# Substitutions at the interface of a nanobody designed against CutA

Target, the divalent-cation tolerance protein CutA from Hyphomicrobiales: MELMQDESPDRLVCVQVTYADAKLARAVAKEIVEKRLAACVHQVRISSTYVWEGKVEEEAEHLLTAKTTMLRARDLETFIRANHPYDEPEFLVLPADAASEGYAKWVRESVA

Starting binder, a 114-residue nanobody: QVQLVESGGGLVQVGGSLRLSCVVSGSSLDKVVLGWYRQAPGKRREMVADITNNYPPLYAGSVKGRFTISRDNAKKTSYLQMNNVKPEDTGVYYCRLLSFYEYWGQGTQVTVSS

Computed backbone of the complex, before any changes:
């Protein structure tokens, strides 16, 4: 098990971003991997609950979780903002505290 | 067309300082990723430093505390300040800009001598 340091460029992170459209989400996930912005992207159908204009809203959405490095997450944000339907899309970077050595190596090599 | 032109490379003594500059034409520096990479003979090109609008700069472990990346958006210029240089810092230094597309400069040679 590898313990990860804050602010290291090669620290593993998960990036979360959401899309309303399943087909767009799948296309974006494919492009993310093809551009070496992430080693893997999971897509999950979700139900979102939030307050908008004073009312509680419920929406079906698609969550992408990308497995990448701290450094490539910055490239990924640039790519997502250039192609996302929303002006302010959900883009959340979740740094890992630790990962198995083999998995960490694979992620880093996939995005090198 | 986006172009990146590096300057400021050269010969520097161990423990000395050098500042690299990268002038960008054909793009604003808003909403881009700016970086510096280097390549030593016989090695892969490696990340040195990275700066965006939204996050603190990132540095390779080997240069953290010695090198500083910065930017001047009005001059469309990215800088790499190299302090306390070591022989391991010898190589060709490349400026990088990522927007929707990735752009690289042609590189500037830095040679650290004792």
């Amino acid at each position: 098990m590898e313990l990860m340091q804050d602010e290291s460029p090669d620290r593993l992170v998960c990036v979360q971003v959401t899309y309303a459209d399943a087909k767009l989400a799948r296309a974006v996930a494919k492009e993310i991997v093809e551009k070496r912005l992430a080693a893997c992207v999971h897509q999950v159908r979700i139900s979102s609950t939030y307050v908008w204009e004073g009312k509680v809203e419920e929406e079906a959405e698609h969550l992408l979780t990308a497995k990448t490095t701290m450094l490539r997450a910055r490239d990924l944000e640039t790519f997502i903002r250039a192609n996302h339907p929303y002006d302010e899309p959900e883009f959340l970077v979740l740094p890992a505290d630790a990962a198995s050595e083999g998995y960490a190596k694979w992620v880093r090599e996939s995005v090198a | 067309q986006v172009q990146l032109v590096e300057s400021g490379g050269g010969l520097v003594q161990v423990g000395g300082s050098l500042r690299l500059s990268c002038v960008v034409s054909g793009s604003s520096l808003d909403k881009v990723v700016l970086g510096w990479y280097r390549q030593a003979p016989g090695k892969r090109r490696e990340m040195v430093a990275d700066i965006t609008n939204n996050y603190p700069p990132l540095y390779a472990g080997s240069v953290k505390g010695r090198f500083t990346i910065s930017r001047d958006n009005a001059k469309k210029t990215s800088y790499l300040q190299m302090n306390n240089v070591k022989p391991e810092d010898t190589g060709v230094y490349y400026c990088r800009l990522l927007s929707f597309y990735e752009y690289w400069g042609q590189g500037t040679q830095v040679t650290v001598s004792s």

The site centred on a largely helical stretch of the target, from M70 to N83. Target R74 formed a salt bridge with binder D50 and was surrounded by binder V33, T52, Y55, P56 and L58. Binder M47 and L58 covered target P9 and L71, binder R96 paired with target D75, and binder F100 rested on target F79, A82 and N83.

All structures and binding effects were computed and would need experimental confirmation. Numbering is sequential along each chain and follows no antibody scheme. Each variant was made from, and compared with, the best design up to that point, termed the working design.

## 1. T52I, N54D and Y101E

Compared with the working design, T52I, N54D and Y101E in the binder produced much looser predicted binding. T52 had lain against target R74, N54 had grazed target E77, and Y101 had lacked a steady partner. The variant could not be placed reliably on the target. An aspartate near target E77 might be repelled, but the three effects were inseparable.

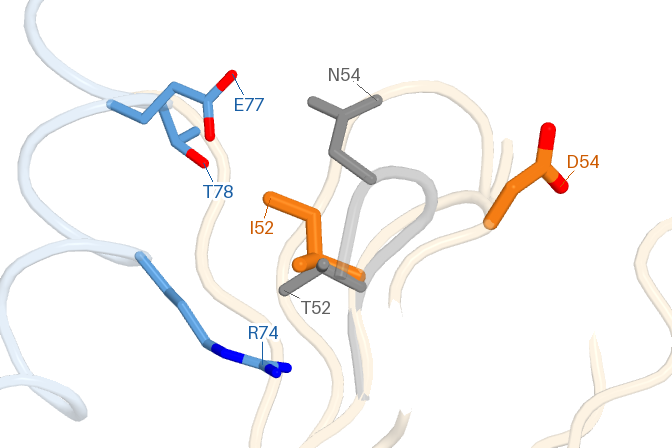
T52I and N54D, with old side chains in gray, new ones in orange, and target R74, E77 and T78 in blue. In every panel, a dashed line is a polar contact in that particular model; a bond that most other predictions lack is treated as absent in the text.

## 2. N54K

Variant N54K had lower predicted affinity than the working design. Where the CDR2 asparagine had only brushed target E77, lysine formed a salt bridge with it but also approached target R81. Repulsion from that arginine may have outweighed the new ion pair.

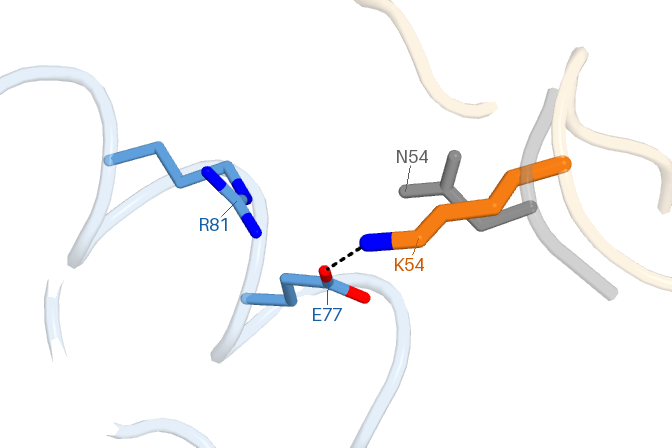
N54K beside target E77 and R81.

## 3. F100L

F100L likely left complex formation unaffected, according to the prediction. The CDR3 phenylalanine had rested on target F79, A82 and N83, whereas leucine only skimmed the last two. The ring therefore appeared dispensable, although the working design retained it.

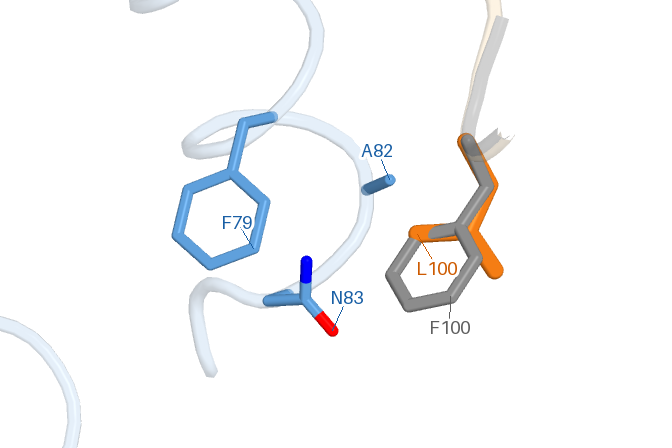
F100L beside target F79, A82 and N83.

## 4. V33L, I51V, P57M and S99N

The variant carrying V33L, I51V, P57M and S99N was predicted to be an impaired binder. L33 met target R74 as valine had, while positions 51 and 57 stayed marginal to that arginine and position 99 to target T78. Elsewhere, binder Y37 lost its hydrogen bond to target R72. Binder D50 settled against target R74 but lost its backbone hydrogen bond with that residue and its contact with target L71. These indirect shifts may explain the decline.

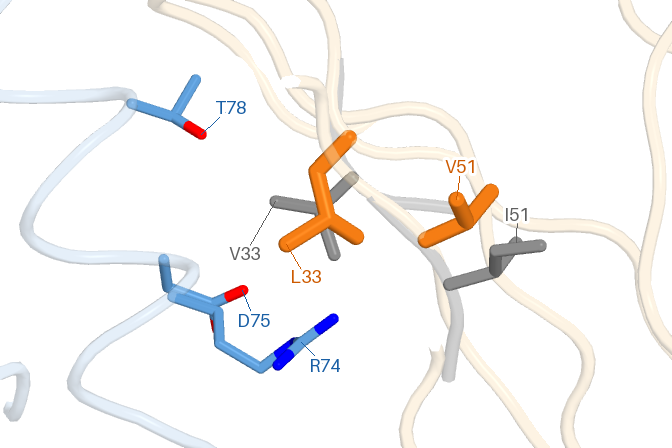
V33L and I51V near target R74, D75 and T78.

## 5. D50G, Y55T and S99A

The computed outcome of D50G, Y55T and S99A was a large loss of binding. No dependable arrangement of the complex emerged. Glycine removed the carboxylate paired with target R74, and threonine replaced a tyrosine that had flanked this arginine and hydrogen-bonded to target E77. Those losses plausibly mattered more than that of S99, which scarcely reached target T78.

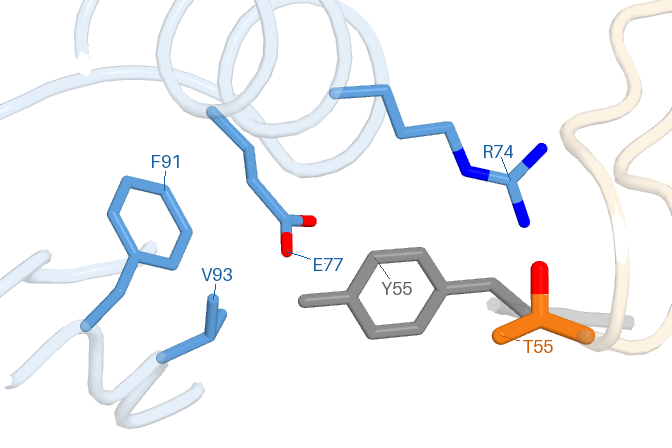
Y55T overlaid on the earlier design's pose, with target R74, E77, F91 and V93.

## 6. Y59I

Y59I was predicted to be affinity-reducing. Tyrosine and isoleucine at this CDR2 position both made only glancing contact with target P9, so the contacts did not explain the result.

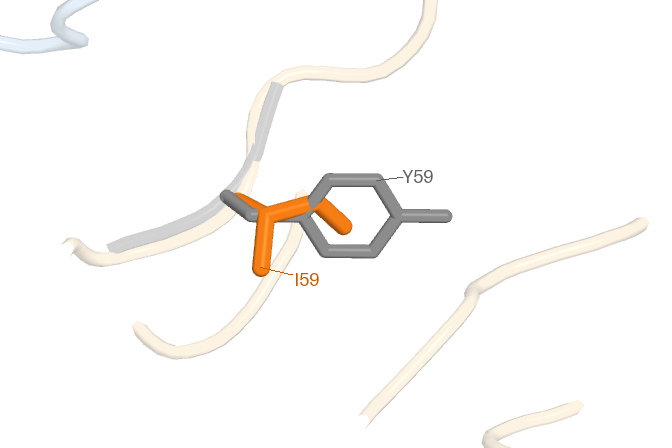
Y59I, with no target residue near enough to be drawn.

## 7. L98I

Relative to the working design, L98I produced looser modelled binding. Both isomers lay against target D75 from CDR3, leaving no evident difference in contacts. Branching closer to the backbone may have fitted this position less well.

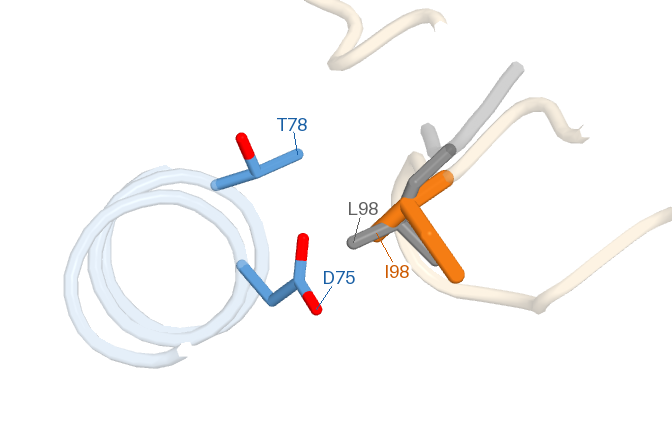
L98I beside target D75 and T78.

## 8. V33T, I51H, P56A and S99A

With V33T, I51H, P56A and S99A, predicted affinity was far lower than that of the working design. V33 had leaned on target R74 and P56 had made a backbone hydrogen bond with it, while I51 and S99 were peripheral. The variant's placement was uncertain. Changing several neighbours of the arginine together, including a conformationally restricted proline, may have loosened the surface holding it.

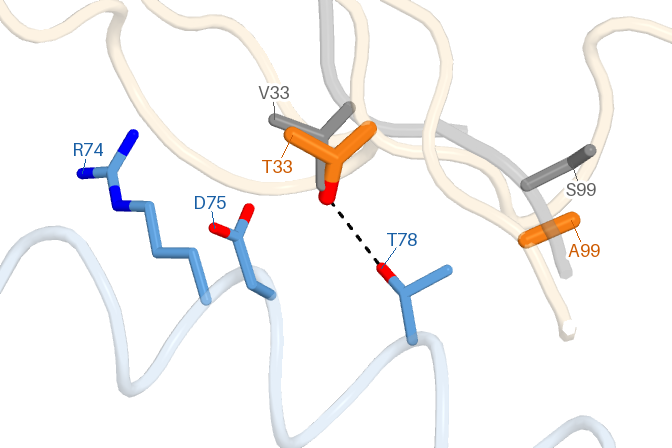
V33T and S99A near target R74, D75 and T78.

## 9. D50G, N54W, Y55K and L98Q

D50G, N54W, Y55K and L98Q were predicted to strongly disfavor complex formation. No well-defined binding mode remained. Target R74 lost both its acidic partner, binder D50, and the ring of binder Y55, whose replacement carried a potentially repulsive charge. Added bulk at position 54, near target E77, and a polar residue at position 98, formerly against target D75, may also have contributed.

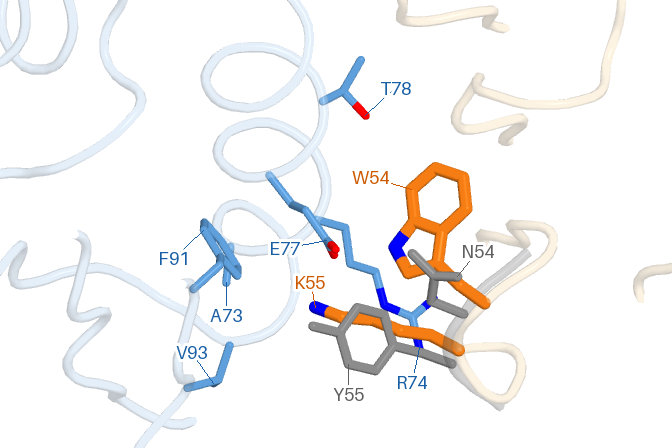
Y55K and N54W overlaid on the earlier design's pose, with target residues including R74, E77, F91 and V93.

## 10. Y55W

The computed verdict on Y55W was an improved binder. Tryptophan preserved the tyrosine's contact with target R74 and hydrogen bond to target E77, and also reached V93 on a target strand. The larger ring probably buried more nonpolar surface while still offering a hydrogen-bond donor. This variant became the working design.

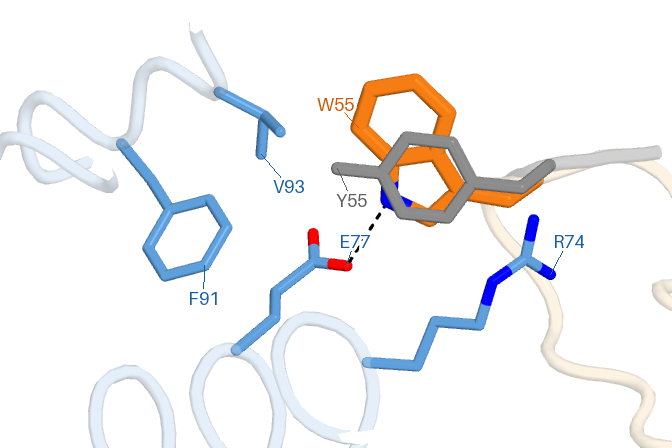
Y55W beside target R74, E77, F91 and V93.

## 11. D50P, L98Q and F100I

D50P, L98Q and F100I resulted in a large predicted loss of binding. D50 had engaged target L71 and R74, L98 had met target D75, and F100 had covered target F79 and N83. The new complex was too uncertain for contacts to be assigned. Proline could not replace the salt bridge and may have strained the backbone, but its effect was not isolated.

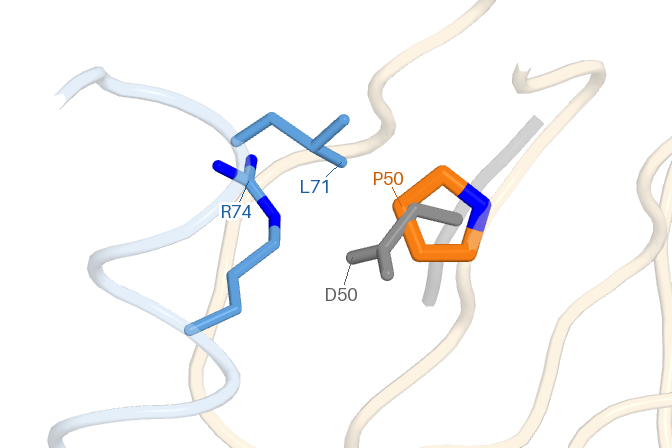
D50P beside target L71 and R74.

## 12. D50A, L98I, S99L and F100E

Together, D50A, L98I, S99L and F100E were computed to be strongly affinity-reducing. A50 lacked the salt bridge to target R74 and hardly reached target L71, and E100 kept none of the phenylalanine's contacts with target F79 and N83. Positions 98 and 99 kept their partners, target D75 and T78. The lost interactions were plausible causes, although L98I had also been unfavorable alone.

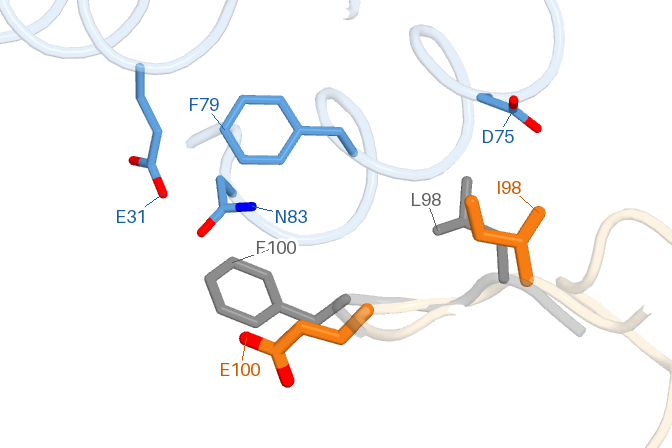
F100E and L98I with target E31, D75, F79 and N83.

## 13. N54T, W55F, L98F and S99G

Compared with the working design, N54T, W55F, L98F and S99G produced tighter predicted binding. F98 reached target L37 and T78 in addition to the leucine's partner, target D75. T54 kept a hydrogen bond to target E77 that N54 had by then acquired. F55 lay against target R74, E77 and V93 but lacked the tryptophan's hydrogen bond, and G99 stayed marginal to target T78. Broader packing at position 98 was a possible explanation, though this variant could not establish it. All four substitutions were carried forward.

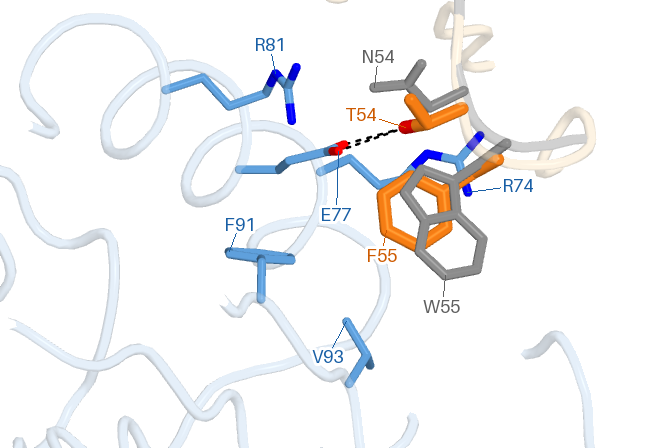
W55F and N54T with target R74, E77, R81, F91 and V93.

## 14. V33N, F55W and F100L

The variant with V33N, F55W and F100L had higher predicted affinity than the working design. In CDR1, where valine had simply abutted target R74, N33 hydrogen-bonded to that residue's backbone and to target D75 and T78. W55 regained the hydrogen bond to target E77 and added contacts with target M70 and A73. F100 had by then only skimmed target A82 and N83, whereas L100 nestled against target F79 and A82 and made a backbone hydrogen bond with target K35.

These gains apparently outweighed lost packing between binder T54 and target E77 and between binder L58 and target M70. No single substitution could be credited, and all three entered the working design.

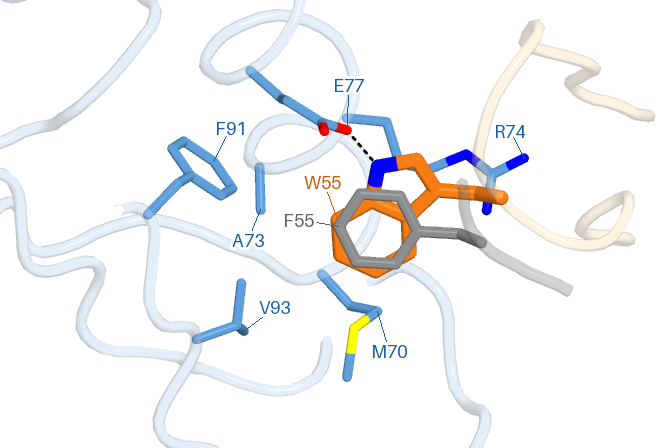
F55W with target M70, A73, R74, E77, F91 and V93.

## 15. T54I, L58P and F98Y

T54I, L58P and F98Y were expected from the modelling to strongly disfavor complex formation. The binder adopted no reliable position. Isoleucine could not keep the threonine's hydrogen bond to target E77, and proline replaced a leucine spanning target P9, L71 and R74. Tyrosine added a hydroxyl to a ring lodged against target L37, D75 and F79. Any of these could have contributed.

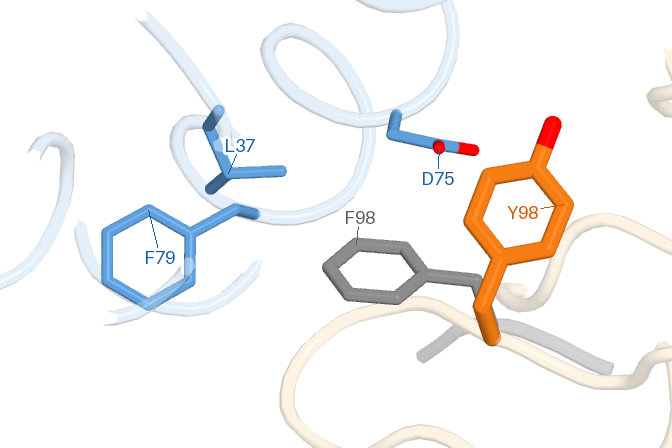
F98Y overlaid on the earlier design's pose, with target L37, D75 and F79.

## 16. T54N

The T54N variant was predicted to be an equivalent binder. Threonine's hydrogen bond to target E77 gave way to faint contacts with target E77 and R81, suggesting that this bond contributed little. The working design kept T54.

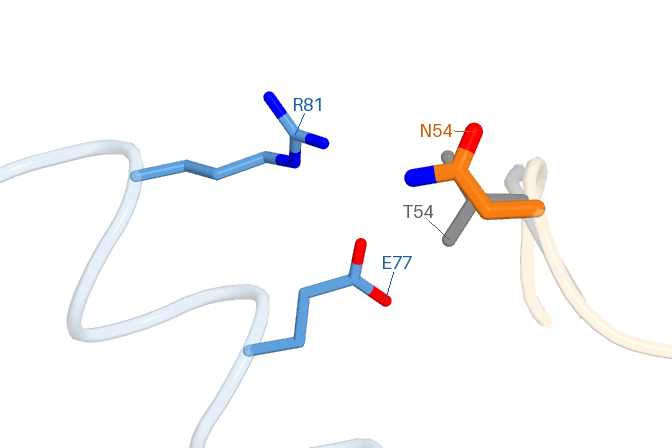
T54N beside target E77 and R81.

## 17. Y101N

The outcome of Y101N was no real change in computed binding. Asparagine hydrogen-bonded to target K35, which the CDR3 tyrosine had only grazed, but binder L100 lost contact with target F79. The two changes may have cancelled, and Y101 was retained.

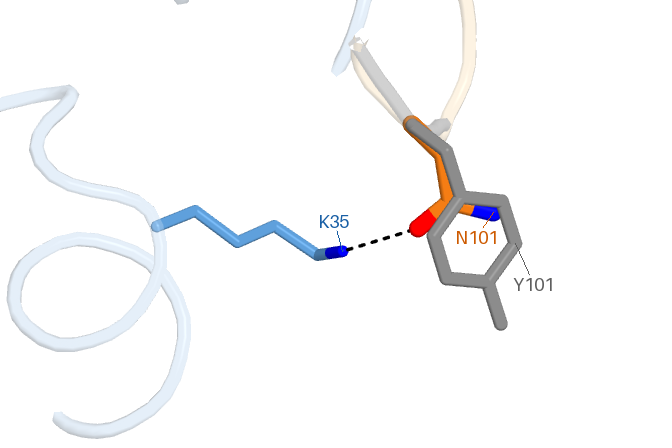
Y101N beside target K35.

## 18. F98L

F98L was affinity-reducing in the prediction. Leucine kept the contact with target D75 but no longer reached target L37 or F79. This single reversion supported a contribution from the phenylalanine, probably through coverage of those hydrophobic residues, and F98 was retained.

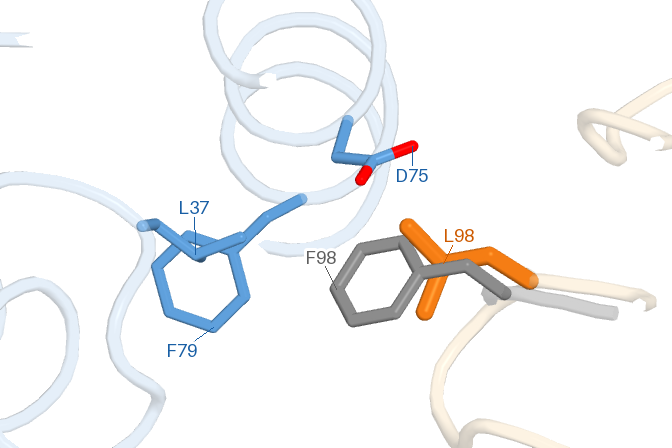
F98L beside target L37, D75 and F79.

## The resulting design

Variant 14 was the best design overall, with far better predicted binding than the starting nanobody. It carried V33N, N54T, Y55W, L98F, S99G and F100L.

Final sequence: QVQLVESGGGLVQVGGSLRLSCVVSGSSLDKVNLGWYRQAPGKRREMVADITNTWPPLYAGSVKGRFTISRDNAKKTSYLQMNNVKPEDTGVYYCRLFGLYEYWGQGTQVTVSS

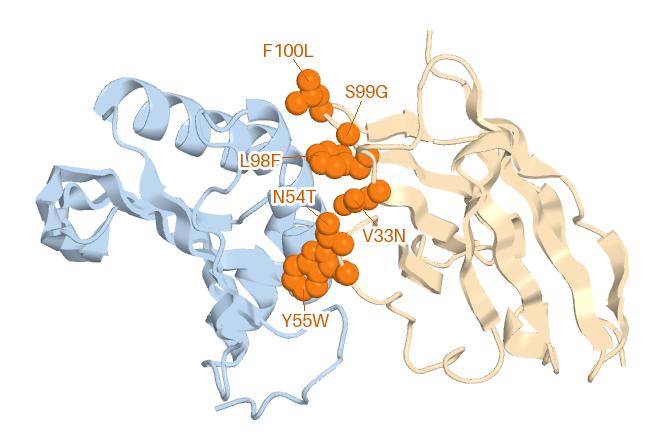
The whole final complex, with the target in pale blue, the binder in pale orange, and side chains that differ from the start as orange spheres.

## What the predictions favored against CutA

The predictions favored a binder that enclosed target R74 and extended onto the hydrophobic surfaces nearby. Binder D50 supplied the countercharge, with T52, P56 and L58 around the arginine. Binder Y37, M47 and R96 also held the interface but were never varied.

The clearest preferences were for tryptophan at binder position 55, reaching target V93 while hydrogen-bonding to target E77, and phenylalanine at position 98, covering target L37 and F79. Asparagine at position 33 suited the polar groups of the target helix, although it was tested only in combination. Binder position 100 accepted leucine or phenylalanine, position 54 threonine or asparagine, and position 101 tyrosine or asparagine.

The predictions disfavored lysine at binder position 54, isoleucine at 59 or 98, and a return to leucine at 98. Every variant that replaced D50 or introduced a proline into CDR2 fared far worse, as did those that removed the aromatic ring at 55, though always alongside other substitutions. A new salt bridge or hydrogen bond at the rim was not in itself enough to improve predicted binding.